# Designing a minibinder against the kinase RsbW

A lone phenylalanine supplies the only aromatic ring in this largely helical site on RsbW, a serine-protein kinase from Actinomycetota. Acidic residues, arginines and an aliphatic patch make up most of the rest. All structures and effects on binding described here come from computer prediction, with no laboratory measurement behind them.

The target sequence: MATGEVRLEVPAAPEFLRISRIMAAGVASRVGFTLDEVEDLRIAIDEVCFSLVGARGRTGTISLRYLLEDHQLSVEGTGRFSDGLGNEPVVSALSNQILAAVVDECELSAGAEGPQFRLVKRHRSA

The starting binder, 77 residues long: SEELKAAALHEIMAEYAGRVTGNPPVVPPYEGDNFDDEDLDELLDLNGVDEEEKKFLRRLAKVLKPIVDNYFDALEQ

This is the structural model for those sequences.
């Protein structure tokens, strides 16, 4: 079982969120997720990252930590923005329903440095 | 109704096509009662979605289908 931590920092713009989805696939394969579980994780990461940057993006970066453990993957993200537009993540009811369907845990909040998220997906076979 | 479920899924997927491309979505008229994979591929082709993002959006549509169905089923209660 692989364990470890991978960090990613990208500009806070929608066109760069594709990189976070690509990284999710790479790290999830090391944990042994099925193809469907990998795709569900990619959906979740896209939703939470979009809640931080929005359709027009922000001035700054988002930083992600992918925490690999024996039977789960945790992803934590923080936005660090300098555009003065506030630090509340924007999450629709639809987004919350999607997240509930594709990951085991998801939290979004306004942090001291900026908006942030934490999500967990557990691998069912050990 | 099935027409309302299909129309809702069509509209939601057009929105996500716009999210992944970064452009305002192109939303053709839709009058069906079953928004299937062929309908989705046509919508995504019109929006210029590349093949890798189509794979991502096809999975999203499968996740969304029961969510949309349950919403409309609950309205009939």
């Amino acid at each position: 079982m692989a364990t470890g931590e991978v960090r990613l920092e990208v500009p806070a713009a929608p066109e760069f969120l594709r990189i976070s989805r690509i990284m999710a696939a790479g790290v999830a394969s090391r944990v042994g997720f099925t193809l469907d579980e990998v795709e569900d994780l990619r959906i979740a990461i896209d939703e939470v990252c979009f809640s931080l940057v929005g359709a027009r993006g922000r001035t700054g970066t988002i930083s992600l930590r992918y925490l690999l453990e024996d039977h789960q993957l945790s992803v934590e993200g923080t936005g660090r923005f300098s555009d003065g537009l506030g630090n509340e993540p924007v999450v629709s009811a639809l987004s919350n329903q999607i997240l509930a369907a594709v990951v085991d845990e998801c939290e979004l909040s306004a942090g001291a440095e900026g908006p942030q998220f934490r999500l967990v997906k557990r691998h069912r076979s050990a | 109704s099935e027409e309302l479920k299909a129309a809702a899924l069509h509209e939601i997927m057009a929105e996500y096509a716009g999210r992944v491309t970064g452009n305002p979505p192109v939303v053709p008229p839709y009058e069906g009662d079953n928004f299937d994979d062929e309908d989705l591929d046509e919508l995504l082709d019109l929006n210029g979605v590349d093949e890798e993002e189509k794979k991502f959006l096809r999975r999203l549509a499968k996740v969304l289908k029961p969510i949309v169905d349950n919403y409309f089923d609950a309205l009939e209660q």

The binder meets the site mainly through its first and third helices. Each mutant is built on the best design so far and compared with it.

## 1. R19V

With R19V, predicted affinity is far lower. In the binder's first helix, Arg19 forms salt bridges with the target's Asp46 and Glu47 and lies against its Phe50. Valine is short and uncharged, so it probably cannot do either job. This mutant yields no reliable bound structure, which leaves its contacts unknown.

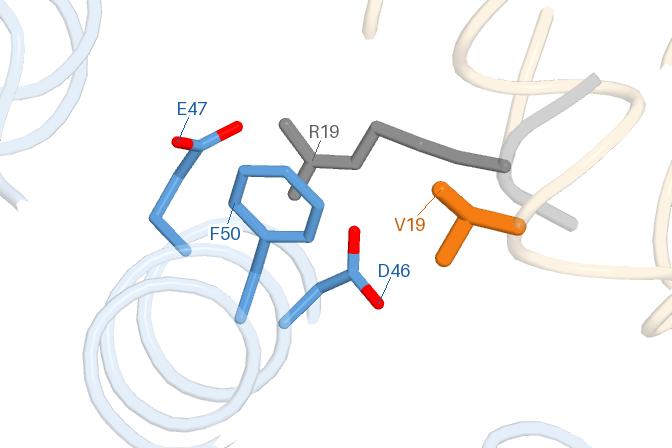
R19V beside the target's Asp46, Glu47 and Phe50, with the old side chain in gray, the new one in orange and target residues in blue. The close-ups each come from a single predicted structure, whose polar contacts are dashed; the discussion ignores those that don't recur across predictions.

## 2. R19M

R19M is predicted to be strongly deleterious. Methionine keeps the contact with the target's Phe50 and reaches its Ala55, but cannot pair with Asp46 or Glu47. Elsewhere, the binder's Glu52 loses its salt bridge to the target's Arg42. Taken with valine, this suggests that the position needs positive charge and that hydrophobic contact is no substitute.

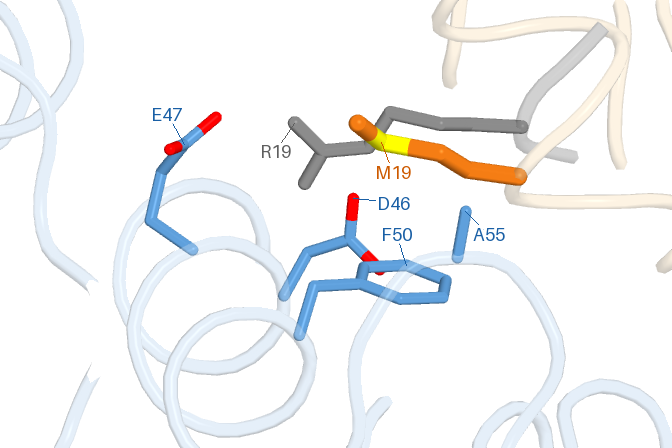
R19M with the target's Asp46, Glu47, Phe50 and Ala55.

## 3. E53D

The mutation E53D is predicted to be neutral. Glu53, in the binder's third helix, forms salt bridges with the target's Arg18 and Arg21 and also rests against Arg18. Aspartate, one methylene shorter, gives up that packing but keeps the salt bridges, which appears sufficient in this setting. The design retains glutamate.

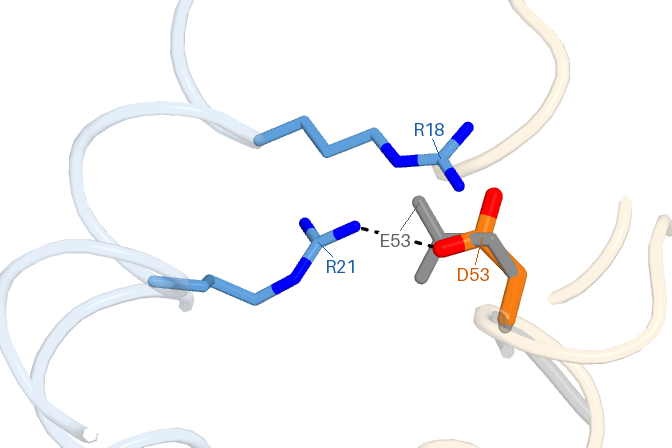
E53D with the target's Arg18 and Arg21.

## 4. Y16E

Predicted affinity falls sharply with Y16E. Tyr16, in the binder's first helix, leans on the target's Glu47 and hydrogen-bonds to it. Glutamate instead brings a negative charge close to the target's Asp46 and Glu47, making repulsion a likely cause. The binder's Arg59 also loses its salt bridge to the target's Asp36.

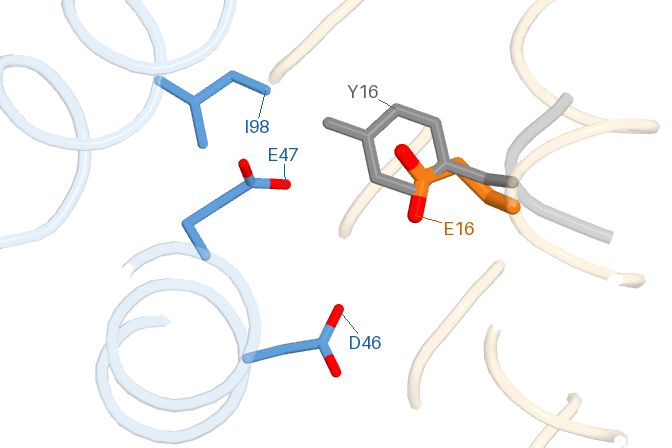
Y16E with the target's Asp46, Glu47 and Ile98.

## 5. E53W

E53W is predicted to be damaging. Tryptophan lies against the target's Arg21, but glutamate's salt bridges to Arg18 and Arg21 are gone. The binder's loop residue Asp50 also loses its pairing with Arg18, and its Phe56 comes away from Arg21. A large ring seems a poor exchange for a carboxylate among these arginines.

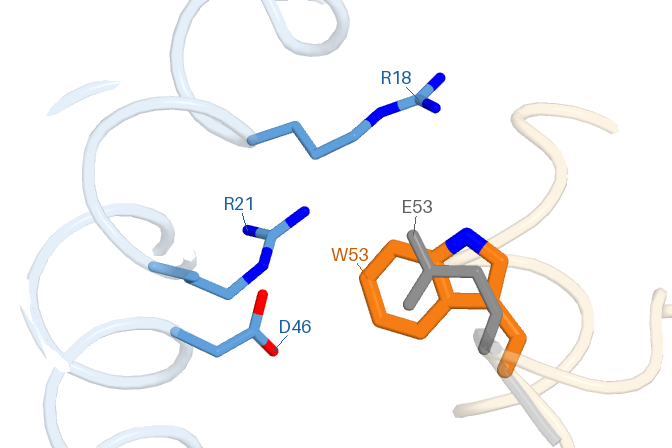
E53W with the target's Arg18, Arg21 and Asp46.

## 6. E53Y

For E53Y, predicted affinity is lower. Tyrosine hydrogen-bonds to the target's Arg21, yet glutamate's salt bridges are lost, as is the one between the binder's Asp50 and the target's Arg18. An uncharged hydrogen bond apparently cannot make up for the missing ion pairs.

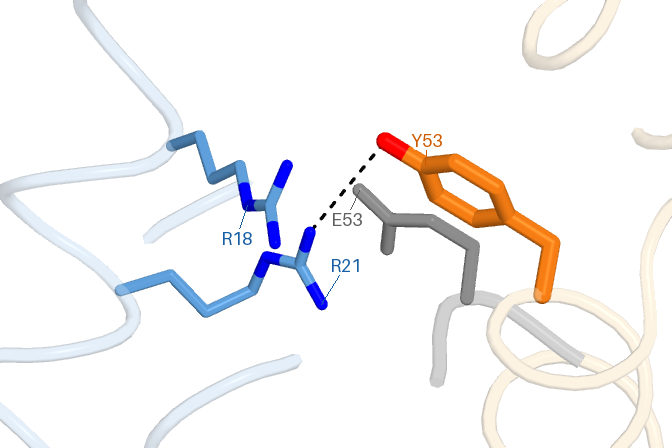
E53Y with the target's Arg18 and Arg21.

## 7. R59Q

R59Q is predicted to be tolerated, with little change. In the binder's third helix, Arg59 forms salt bridges with the target's Asp36 and Asp40 and lies along Asp36, Glu39 and Ile43. Glutamine keeps only the contact with Glu39, and the binder's Glu52 separates from the target's Arg42. These ion pairs may contribute little, as often happens when water competes for the charges.

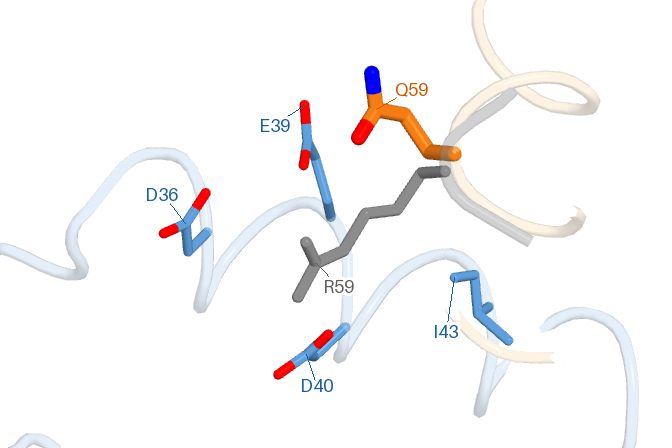
R59Q with the target's Asp36, Glu39, Asp40 and Ile43.

## 8. R59F

With R59F, predicted affinity stays about the same. Phenylalanine preserves arginine's packing against the target's Asp36, Glu39 and Ile43 without its salt bridges. The binder's Val63 now touches Ile43, while its Glu52 again parts from the target's Arg42. Position 59 appears permissive, and arginine stays in the design.

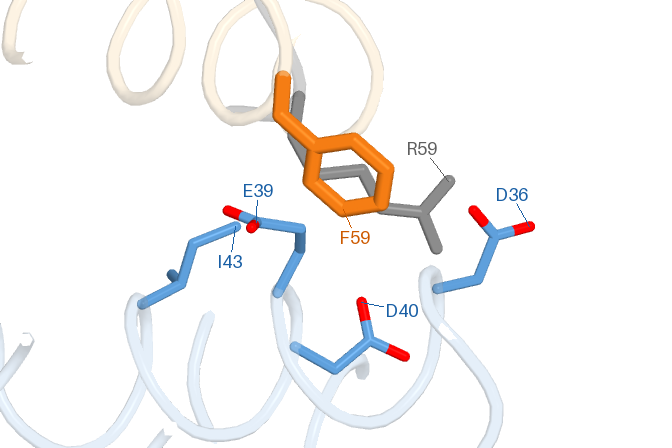
R59F with the target's Asp36, Glu39, Asp40 and Ile43.

## 9. E52I

E52I is predicted to be advantageous. Glu52, in the binder's third helix, forms a salt bridge with the target's Arg42, whereas Ile52 hydrogen-bonds to that residue through the backbone. The binder's Glu53 now pairs with Arg42, and its Phe56 gains a backbone hydrogen bond with the target's Glu39.

Removing one carboxylate may free Arg42 to engage the neighbouring one and let the helix settle more favourably. This mutant becomes the best design so far, and Ile52 is carried forward.

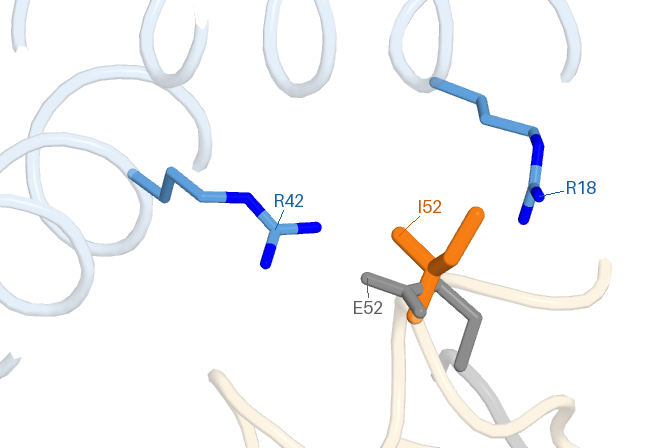
E52I with the target's Arg18 and Arg42.

## 10. F56M

Predicted affinity is higher with F56M. Phe56, in the binder's third helix, sits against the target's Arg21, Arg42, Ile43 and Asp46. Methionine keeps this packing except at Asp46, and preserves the backbone hydrogen bond with Glu39. The binder's Glu53 stops resting against the target's Arg18 but remains paired with it.

The contacts alone do not explain the gain, although a flexible chain may fit here more easily than a rigid ring. The best design so far now carries E52I/F56M.

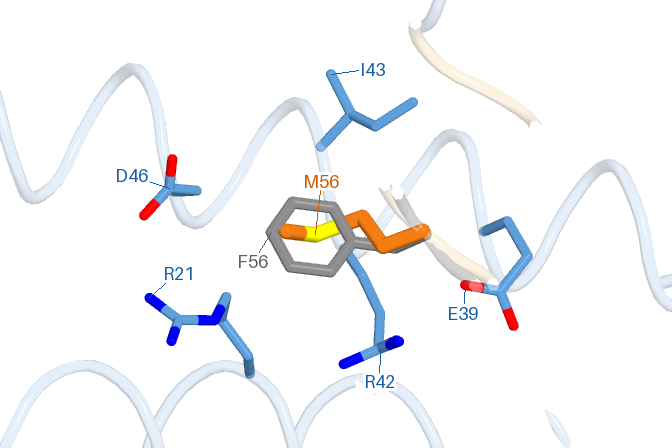
F56M with the target's Arg21, Glu39, Arg42, Ile43 and Asp46.

## 11. E53Y

On this new background, E53Y is predicted to be deleterious. Glu53 now forms salt bridges with the target's Arg18, Arg21 and Arg42, while tyrosine merely lies against Arg21. The binder's Asp50 again loses its pairing with Arg18. A new contact between the binder's Lys55 and the target's Glu39 apparently cannot offset the loss of charge.

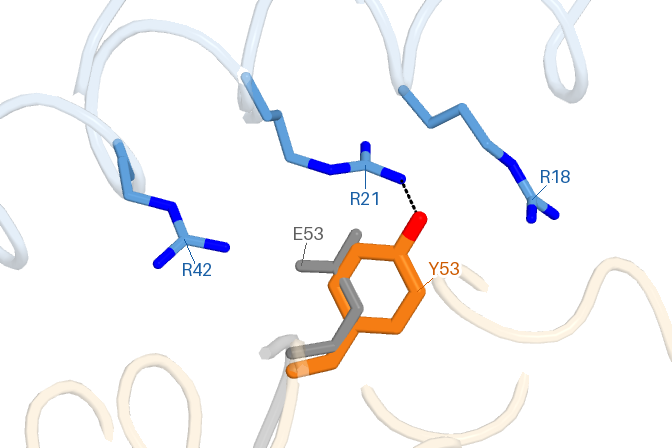
E53Y with the target's Arg18, Arg21 and Arg42.

## 12. E53D

Here E53D is predicted to be severely damaging. Aspartate still pairs with the target's Arg18 and Arg21, but no longer with Arg42. The binder's Arg19 loses a hydrogen bond to the backbone of the target's Asp46, and its Leu64 leaves the target's Leu94. New contacts from the binder's Val20 and Met56 do not appear to compensate.

The same mutation is predicted to be neutral in the starting design, where Glu53 does not pair with Arg42. Glutamate's extra length probably matters once that arginine is engaged, so a conservative substitution can depend heavily on its neighbours.

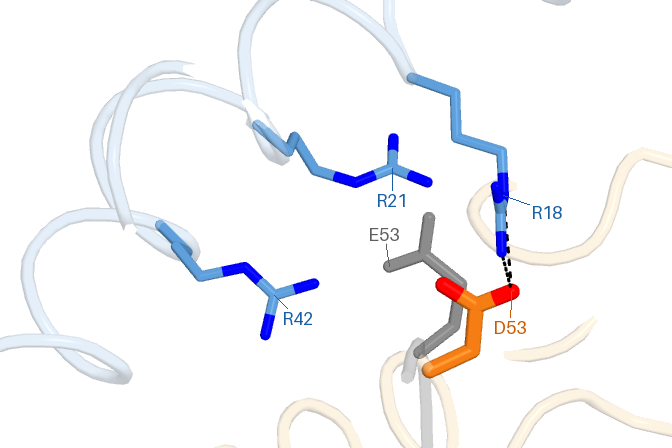
E53D with the target's Arg18, Arg21 and Arg42.

## 13. Y16N

Y16N leaves predicted affinity roughly unchanged. Asparagine only grazes the target's Asp46 and Glu47, giving up tyrosine's packing and hydrogen bond with Glu47. Those contacts seem dispensable here, which supports repulsion as the explanation for Y16E, although the backgrounds differ. Tyrosine is retained.

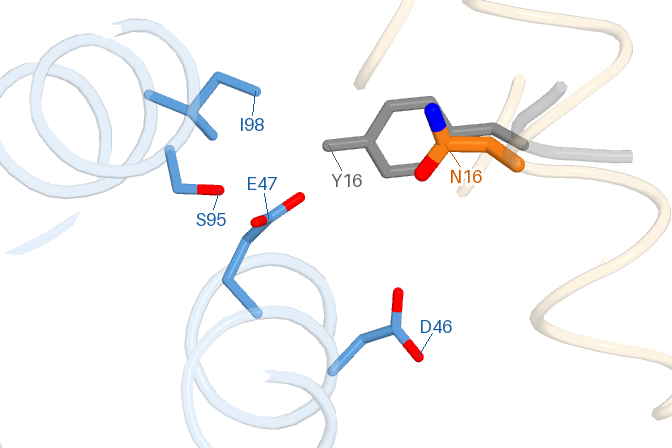
Y16N with the target's Asp46, Glu47, Ser95 and Ile98.

## 14. E53Q

With E53Q, predicted affinity is lower. Glutamine hydrogen-bonds to the target's Arg21 but cannot reproduce glutamate's salt bridges with Arg18, Arg21 and Arg42. Because the side chains are nearly the same size and no other contacts change, this is the cleanest indication that the charge itself matters.

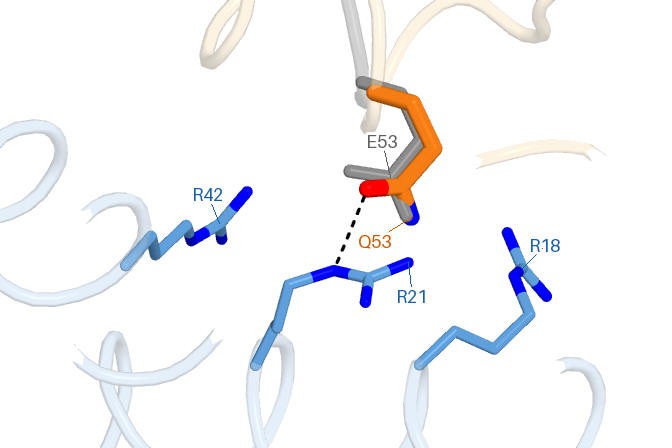
E53Q with the target's Arg18, Arg21 and Arg42.

## 15. K55R

The mutation K55R is predicted to be neutral. Lys55, in the binder's third helix, hardly reaches the target's Glu39, and arginine is just as peripheral. Exchanging similar charges at the edge of the interface would be expected to matter little, and lysine stays.

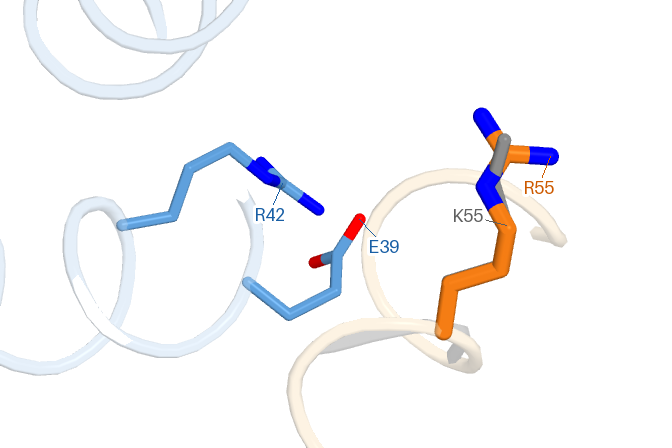
K55R with the target's Glu39 and Arg42.

## 16. M56R

M56R is predicted to be tolerated, with no clear gain. Arginine keeps methionine's packing against the target's Arg21, Arg42 and Ile43, along with the backbone hydrogen bond to Glu39. It adds packing and a salt bridge with Asp46, but brings positive charge near Arg21, and the binder's Glu53 loses its pairing with the target's Arg18. Gains and losses plausibly cancel, and methionine is kept.

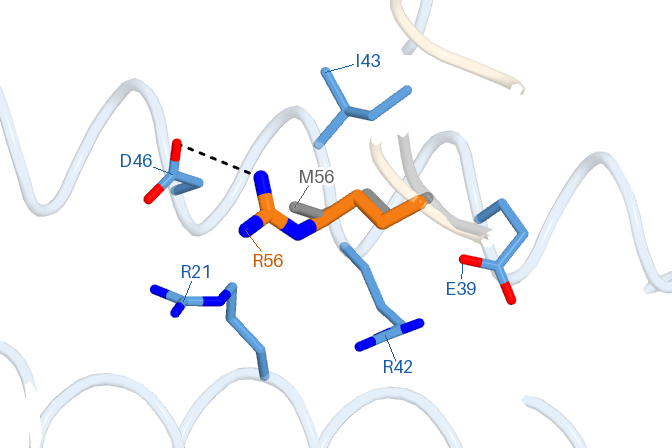
M56R with the target's Arg21, Glu39, Arg42, Ile43 and Asp46.

## What this target wants from a binder

The best design overall is E52I/F56M. Its predicted affinity is far higher than that of the starting binder, and its interface is modelled with confidence.

The final sequence: SEELKAAALHEIMAEYAGRVTGNPPVVPPYEGDNFDDEDLDELLDLNGVDEIEKKMLRRLAKVLKPIVDNYFDALEQ

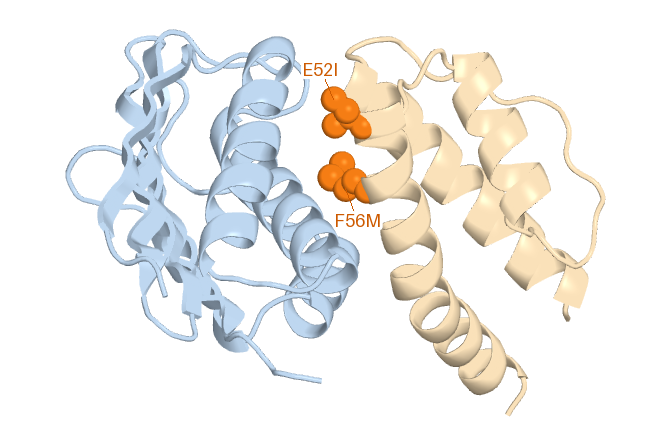
The whole final complex, with the target in pale blue, the binder in pale orange and the side chains changed by E52I/F56M as orange spheres.

The predictions favor complementary charge at two binder positions. Arg19 meets the target's Asp46 and Glu47 while lying against Phe50. Glu53 meets the target's Arg18, Arg21 and Arg42, with the binder's Asp50 also pairing with Arg18. Nearby, the predictions prefer isoleucine to glutamate at binder position 52, and a long, flexible side chain such as methionine at 56.

The binder's Ile12, Leu60, Val63, Leu64 and Ile67 cover a mostly hydrophobic surface formed by the target's Ile43, Leu94, Gln97, Ile98 and Val102. These positions are never mutated, so the case for keeping them nonpolar rests on modelled contacts alone. Binder positions 55 and 59 accept the substitutions tried, and position 16 accepts a small, uncharged polar residue.

The predictions argue against negative charge at binder position 16 and uncharged replacements at 19 or 53. They also disfavor shortening Glu53 once it engages the target's Arg42.